Biochemist: A tryptophan sits in a loop of this target, with a phenylalanine and a tyrosine close by. It belongs to a host attachment protein from Pedomonas, possibly just one domain, and the binder is a 93-residue minibinder.

The target: MKQPETWFVIADGQRARIVRRVRTPRPRVEDVFPYQWINSELLSHDFENEGLGRGGAANDAATFHSIQSGPDPRRLLKQEFAEELAEFINRGALANHFNRLVLVAAPKTLGDIRGKLSDQARECVIVELDKDLTHSSDDDLANRFEELLP

The starting binder: EEEEEEEEELIELARFFARMLRRVFPEFESPADIFRDLLAFLRMFLPEDDPFFQMVRRLARELEESDLDIEEVLALVFAAIDDFIAERRRRRR

Predicted complex (target, then binder):
Amino acid sequence: MKQPETWFVIADGQRARIVRRVRTPRPRVEDVFPYQWINSELLSHDFENEGLGRGGAANDAATFHSIQSGPDPRRLLKQEFAEELAEFINRGALANHFNRLVLVAAPKTLGDIRGKLSDQARECVIVELDKDLTHSSDDDLANRFEELLP
Amino acid sequence: EEEEEEEEELIELARFFARMLRRVFPEFESPADIFRDLLAFLRMFLPEDDPFFQMVRRLARELEESDLDIEEVLALVFAAIDDFIAERRRRRR
């Protein structure tokens, strides 16, 4: 009988990790994909706005939004980041890499991810925690996840 | 037709991979790590005989002994992905 395969998604609007829990020889987390997701476009956008006038350069969201027309650029970049993360999760669910999914994300990012999950991935969700744990150590994550899912 | 849907899915997979690469690009430490880890990642979703997997594996072999830095290798990977997509779109017409 196969053991449960759980993916833990840990995200905010700027970065994300996906880990699984390994208990032998001791409880720890391992990255499912050994790299962190970085919203580098958001970081570049914020840097350019701080350094540029818009006639130049403008250093306020209303001016920038007005020039580009449409939704708030920072919010759009965060949404796109979350949607791409959801796409990875959806492909993992379709490939049956996990049967349980734990979503741990900052509130708006959690909502963005949830809204883009496939039916198959959504059926795997067992816990949603609206917390930003992207700065937590591996040991803290392992301890927290052992308490959450003994 | 089924063939048109299969080509669209392959194109969308290639686009997904390119978007994912842009998100993890700052984390790469060496060119060898890039291809090892990316091929392992692709094998999670693709069989070895998939045209996209084979393209990435061929590129990895061509660049294995190069002295290019990480940014140069990634630029070639993105260019190869773009060429792959463009070729598949031309076939669809």
């Amino acid at each position: 009988m196969k053991q449960p395969e759980t993916w833990f998604v840990i995200a905010d609007g700027q970065r994300a990790r996906i880990v699984r829990r390994v208990r032998t020889p001791r409880p720890r987390v391992e990255d499912v994909f050994p790299y962190q997701w970085i919203n580098s476009e958001l970081l570049s956008h914020d840097f350019e706005n701080e350094g540029l006038g818009r006639g130049g350069a403008a250093n306020d969201a209303a001016t920038f939004h007005s020039i580009q027309s449409g939704p708030d650029p920072r919010r759009l970049l965060k949404q796109e980041f979350a949607e791409e993360l959801a796409e990875f999760i959806n492909r993992g669910a379709l490939a049956n890499h996990f049967n349980r999914l734990v979503l741990v994300a900052a509130p708006k990012t959690l909502g963005d991810i949830r809204g883009k999950l496939s039916d198959q991935a959504r059926e795997c969700v067992i816990v949603e925690l609206d917390k930003d744990l992207t700065h937590s150590s591996d040991d803290d994550l392992a301890n927290r996840f052992e308490e959450l899912l003994p | 037709e089924e063939e048109e849907e299969e080509e669209e899915e392959l194109i969308e997979l290639a686009r997904f991979f390119a978007r994912m690469l842009r998100r993890v690009f700052p984390e790469f430490e060496s060119p060898a790590d890039i291809f090892r880890d990316l091929l392992a990642f692709l094998r999670m979703f693709l069989p070895e005989d998939d045209p996209f997997f084979q393209m990435v594996r061929r590129l990895a072999r061509e660049l294995e002994e190069s002295d290019l830095d990480i940014e140069e290798v990634l630029a070639l990977v993105f260019a190869a992905i773009d060429d792959f997509i463009a070729e598949r779109r031309r076939r669809r017409r």

How do they meet?

Structural biologist: All structures and effects here come from prediction, with no binding measured. That tryptophan is W37, which shares its loop with F33 and Y35. The binder's first helix lies against this loop and the target's helical residues F81, E84, E87, F88 and R91. Its second helix reaches the loop, F88 and H97.

Biochemist: Take binder edits F41L and L46M. F41 rests on target F33 and F88, while L46 has no lasting contact.

Structural biologist: This mutant is a better predicted binder and becomes the parent. L41 keeps both partners, M46 stays uninvolved, and binder M20 trades F33 for F88. Leucine may fit between the rings more easily, though the edits aren't separated.

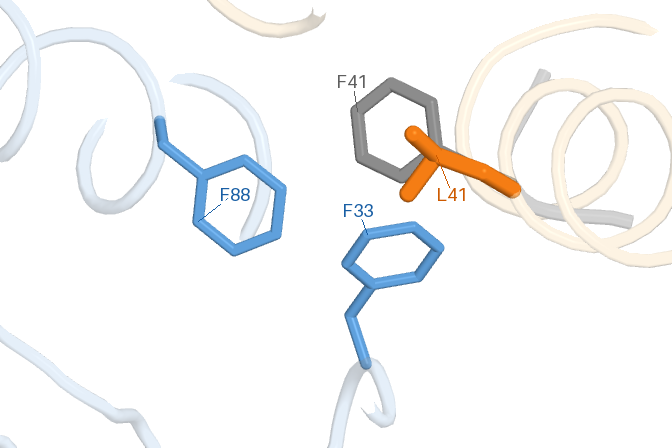
Binder edit F41L beside target F33 and F88, with the old side chain gray, the new one orange and target residues blue. Each close-up shows one of several predicted models, with close polar atoms joined by dashes; the text follows the consensus of the predictions, so the two can differ.

Biochemist: What about F17M, R23L and L39E? Only R23 engages the target, lying on W37 and F81, hydrogen-bonding to N39, pairing backbones with I38 and forming a salt bridge with E84.

Structural biologist: The model makes it far less likely to bind. L23 keeps the packing and backbone bond, and touches E84 without the side-chain bonds. The contacts don't identify a culprit; M17 and E39 miss the target but might disturb the binder's own fold.

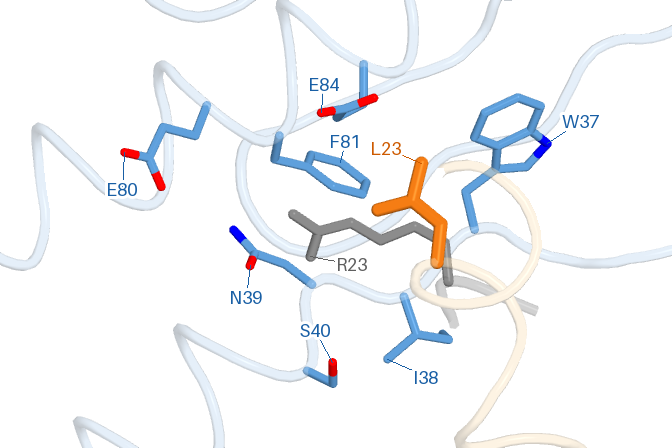
R23L near target W37, I38, F81 and E84.

Biochemist: And R22Y with M44Q? R22 grazes target S40; M44 contacts W7 and H97, with a backbone hydrogen bond to the latter.

Structural biologist: It is expected to be a much weaker binder. The model can't place it reliably, so there are no contacts to read. Polar glutamine may suit that aromatic patch poorly, but Y22 could also matter.

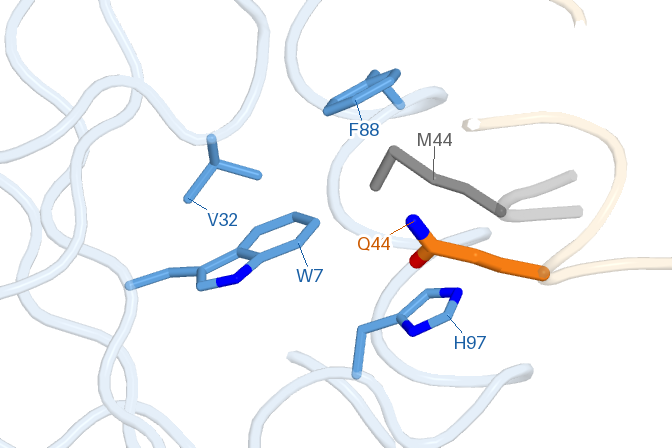
M44Q with target W7, V32, F88 and H97.

Biochemist: F16A and R23I change a ring lying across target E87, F88 and R91, and that same arginine.

Structural biologist: They give a far poorer predicted binder, with no trustworthy arrangement. Alanine removes a broad hydrophobic surface, and β-branched isoleucine is less comfortable in a helix; either could contribute.

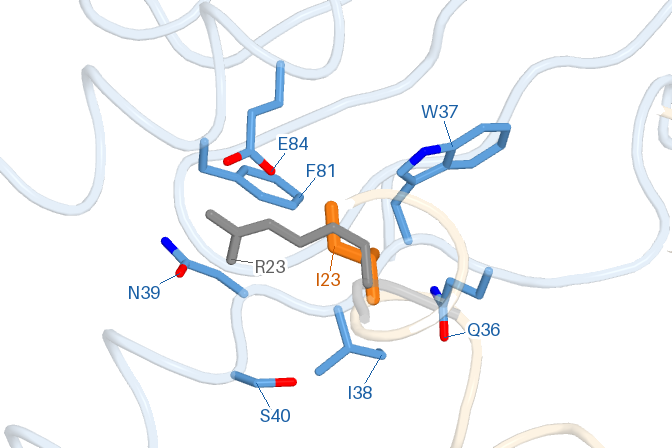
R23I near target W37, I38, F81 and E84.

Biochemist: Suppose R23L comes with D37A and A40S. R23 sits over target W37 as before, binder D37 touches and hydrogen-bonds to Y35, and A40 has no regular partner.

Structural biologist: That mutant is far more likely to bind, by the model, and is the new parent. L23 covers W37, F81 and E84, keeping the I38 backbone bond. Binder A37 still touches Y35, binder D33 takes over the hydrogen bond, and the new serine meets F33 and P34. Less charge against aromatic rings may help. No edit earns the credit alone, but R23L is evidently tolerable, which casts suspicion on F17M or L39E earlier.

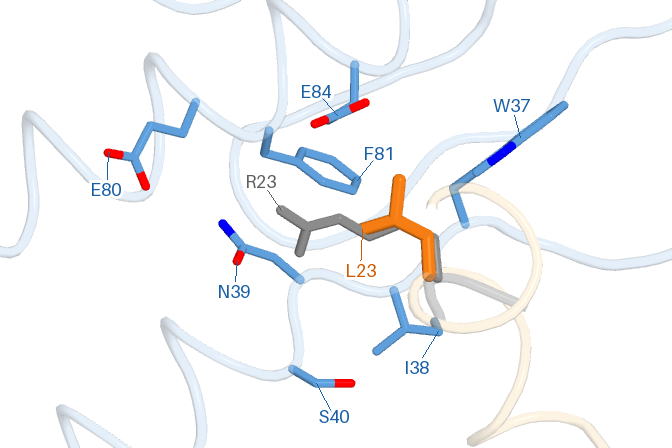
R23L against target W37, I38, F81 and E84.

Biochemist: How do L13M, F28V and S40R fare? These binder residues touch, respectively, target R91, Y35, and both F33 and P34.

Structural biologist: Binding is expected to be much weaker. M13 only brushes R91, V28 keeps Y35, and R40 loses F33. Binder E27 also leaves Y35, and R19 leaves E84. Arginine may be too bulky beside the loop, though the blame could be shared.

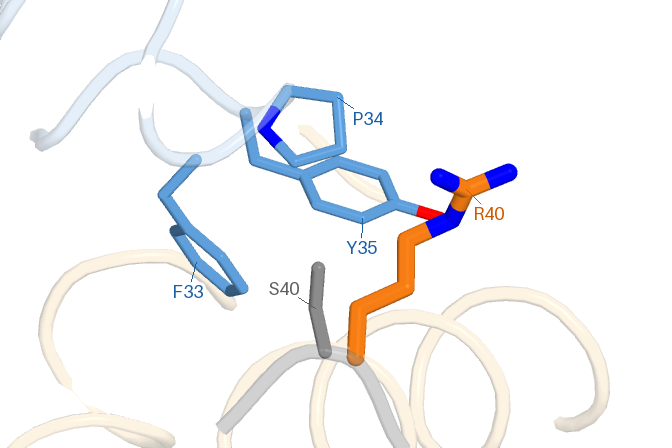
Binder S40R beside target F33, P34 and Y35.

Biochemist: Consider V24M, L41F and F45Y. V24 contacts target F33, Y35 and W37; L41 contacts F33 and F88; F45 lies on F88, R91 and G92.

Structural biologist: Together they make a much poorer predicted binder. M24 and F41 keep the same partners, but Y45 leaves F88 and G92, touching R91 and A95. Each edit adds bulk, so crowding is plausible, and the hydroxyl may fit badly.

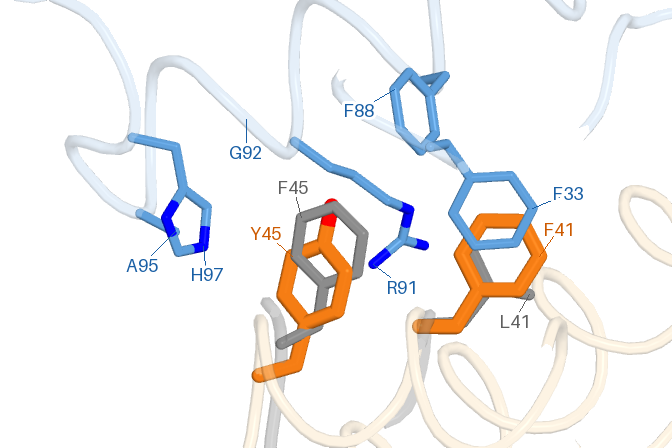
F45Y and L41F among target F33, F88, R91, G92 and A95.

Biochemist: Then R19T and A32E? R19 forms salt bridges with target E84 and E87, while A32 makes no sustained contact.

Structural biologist: It is about as likely to bind, by the model, and the parent stays. T19 touches E84 without either bridge, and E32 finds no partner. Those ion pairs seem dispensable, perhaps because water competes for them.

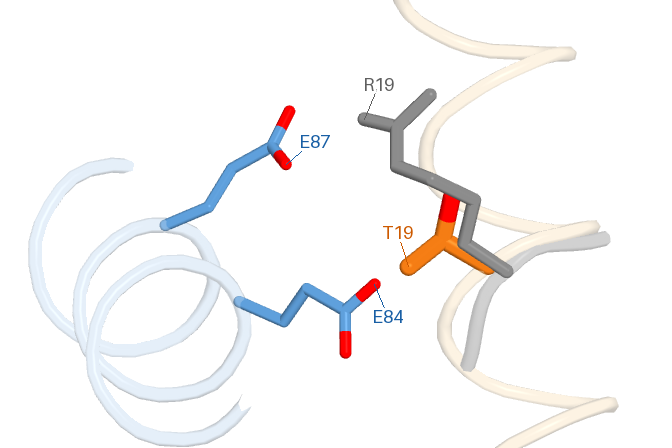
R19T beside target E84 and E87.

Biochemist: What happens with F28N and L41F? F28 leans on target Y35, and L41 on F33 and F88.

Structural biologist: A far weaker binder is expected. F41 retains its partners, but N28 lets go of Y35, and binder E27 loses Y35 and Q36. The ring at 28 probably supports this edge, although L41F may contribute.

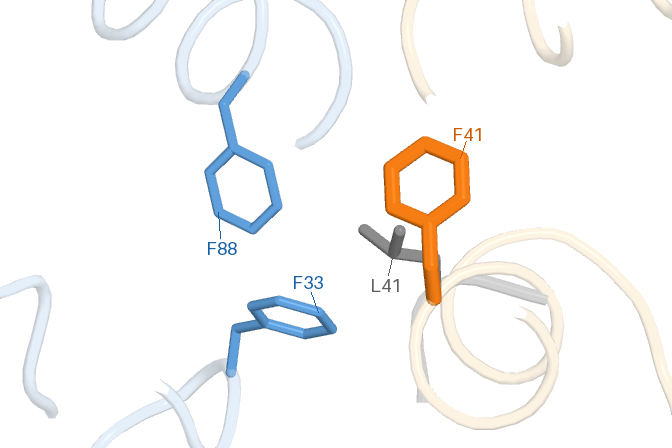
L41F with target F33 and F88.

Biochemist: Now binder D33K and S40W. The aspartate hydrogen-bonds to target Y35, and the serine sits against F33 and P34.

Structural biologist: By the model, this one is much less likely to bind. K33 loses the bond and hardly reaches Y35, which binder R36 also leaves. W40 adds target V32, yet binder F45 loses G92. The large ring may push the helix out of position, compounding the lost bond.

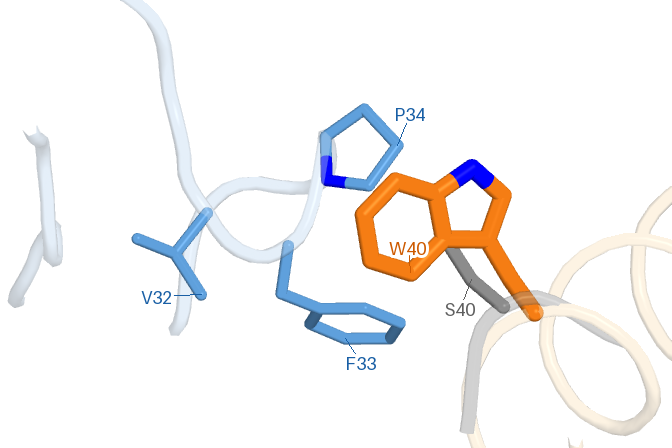
Binder S40W against target V32, F33 and P34.

Biochemist: What of M44W with F45D? M44 touches target W7, F88 and H97, next to F45 on F88, R91 and G92.

Structural biologist: It is a far poorer predicted binder. W44 adds G92 but loses the backbone bond to H97, while D45 swaps its packing for a salt bridge with R91. An ion pair probably can't replace the ring's hydrophobic cover.

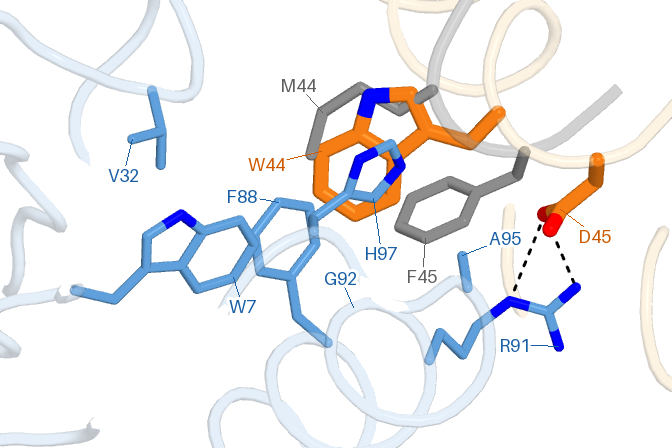
M44W and F45D near target W7, F88, R91, G92 and H97.

Biochemist: How about A18R and V24A? A18 has no stable contact, and V24 meets target F33, Y35 and W37.

Structural biologist: This is expected to be a stronger binder, and it becomes the parent. A24 touches only F33, and R18 has no partner. Binder M20 gains a backbone hydrogen bond to target W37 and binder A37 reaches F33, although L13 loses R91, M44 loses W7 and R19 loses its E84 bridge. Alanine may let the helix settle closer, but R18 can't be excluded.

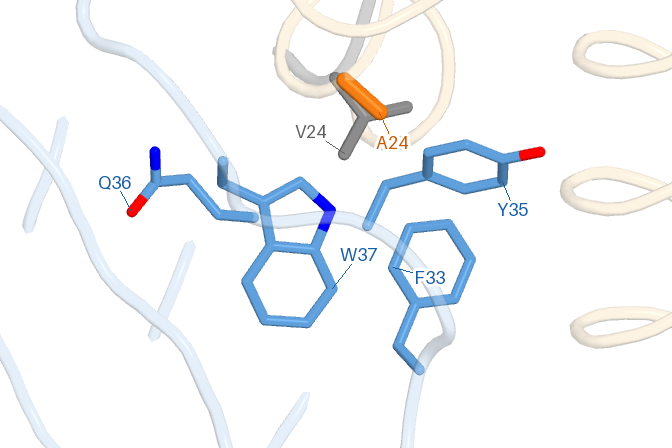
V24A beside target F33, Y35, Q36 and W37.

Biochemist: And F16K with F45S? Both rings contact target F88 and R91, with F16 also on E87, and F45 on G92 and A95.

Structural biologist: That mutant is far less likely to bind, by the model. It sits in a different pose, with neither new residue holding the target. The rings probably anchor the binder around F88.

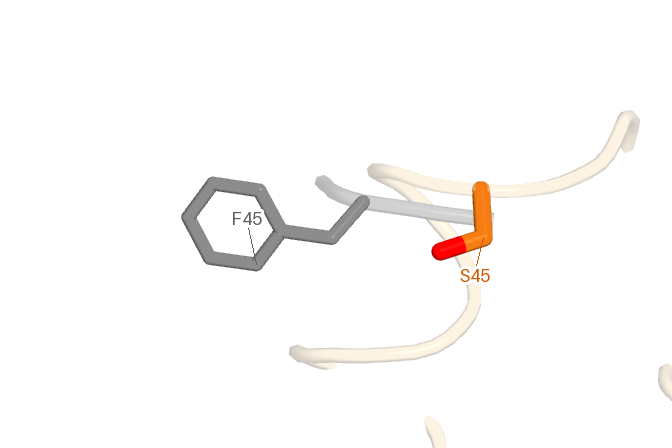
F45S, with the old binder overlaid on the new pose and no target residue near enough to draw.

Biochemist: Take R22M and A37M. R22 has no consistent contact, while binder A37 lies against target F33 and Y35.

Structural biologist: The result is a much poorer predicted binder. M22 skims target S40, and M37 adds target W37. However, binder M20 loses its backbone bond, A24 loses F33 and L41 loses F88. The longer side chain at 37 may wedge the surfaces apart.

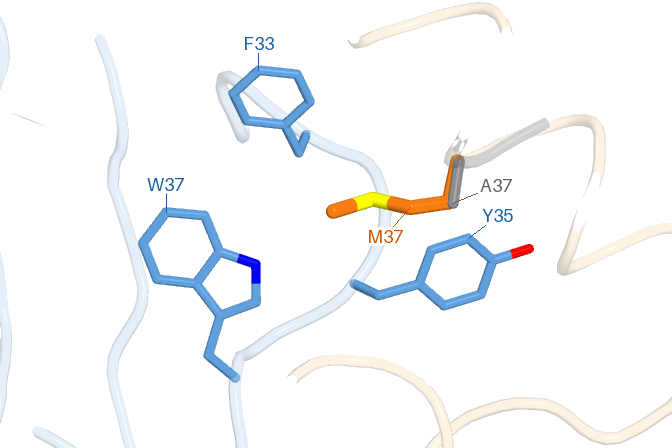
Binder A37M with target F33, Y35 and W37.

Biochemist: What do M44L and F45Q do? M44 touches target F88 and H97; F45 spans F88, R91, G92 and A95.

Structural biologist: They are expected to give a weaker binder. L44 keeps the H97 backbone bond and adds W7 and G92, whereas Q45 only grazes R91. The missing ring is the likelier cause.

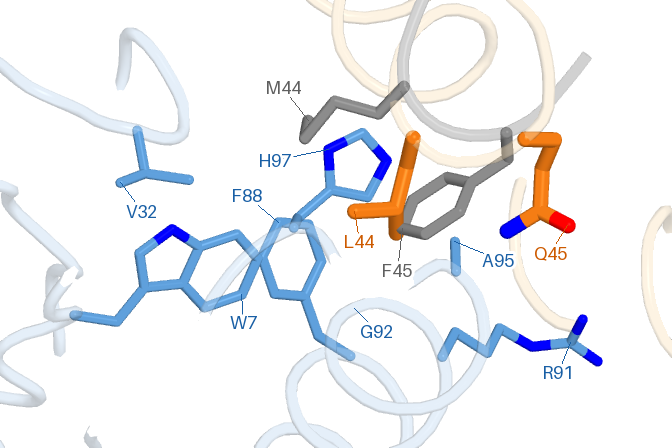
M44L and F45Q near target F88, R91, G92 and H97.

Biochemist: And L23H with L41E? L23 covers target W37, F81 and E84, and L41 sits against F33 and F88.

Structural biologist: The model rates it much less likely to bind. H23 adds hydrogen bonds to E84 and the I38 backbone, and E41 keeps the leucine's neighbours, but binder F45 loses F88 and M20 loses its bond to W37. Burying a carboxylate between rings probably costs more than the new bonds return.

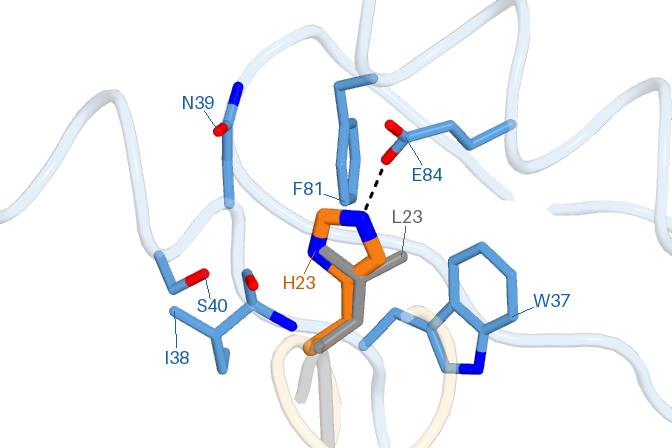
L23H near target W37, I38, F81 and E84.

Biochemist: What about R19V with M44L? R19 touches target E84 and pairs with E87; M44 rests on F88 and H97.

Structural biologist: It is an equally good predicted binder, or nearly so, and the parent stands. V19 touches E84 without the bridge; L44 keeps its predecessor's contacts and adds V32. Leucine seems acceptable here, which again implicates F45Q earlier.

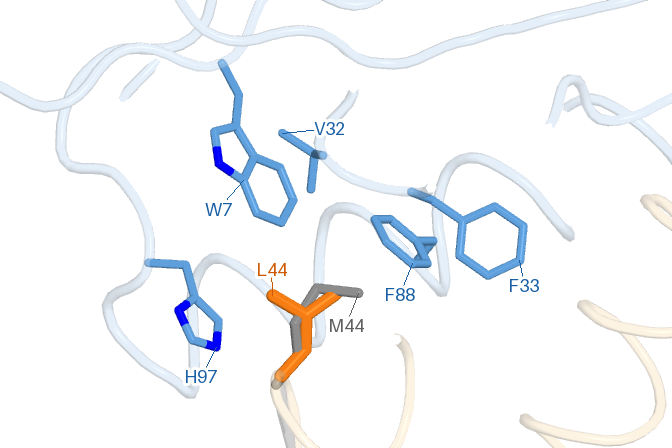
M44L among target V32, F88 and H97.

Biochemist: Which design comes out best?

Structural biologist: The parent carrying A18R, R23L, V24A, D37A, A40S, F41L and L46M. It is a far better predicted binder than the start, with a confidently modelled interface.

Its sequence: EEEEEEEEELIELARFFRRMLRLAFPEFESPADIFRALLSLLRMFMPEDDPFFQMVRRLARELEESDLDIEEVLALVFAAIDDFIAERRRRRR

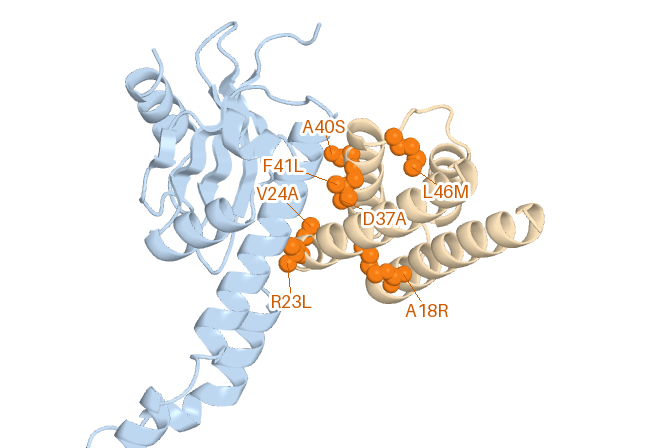
The final complex, with the target pale blue, the binder pale orange and side chains that differ from the start as orange spheres.

Biochemist: So what does this target want?

Structural biologist: The predictions favor hydrophobic cover around target F88: phenylalanine at binder positions 16 and 45, methionine at 20, leucine at 41, and methionine or leucine at 44. Leucine at 23 suits target W37 and F81, with backbone bonds from binder 20 and 23 securing the loop. Along that loop, they favor small residues at binder 24, 37 and 40, with binder F28 and D33 holding target Y35. The salt bridges from binder 19 look optional. Since edits came in groups, these assignments are inferences, but the pattern argues against bulk beside the loop, charge at 41 and polar replacements for the binder's interface rings.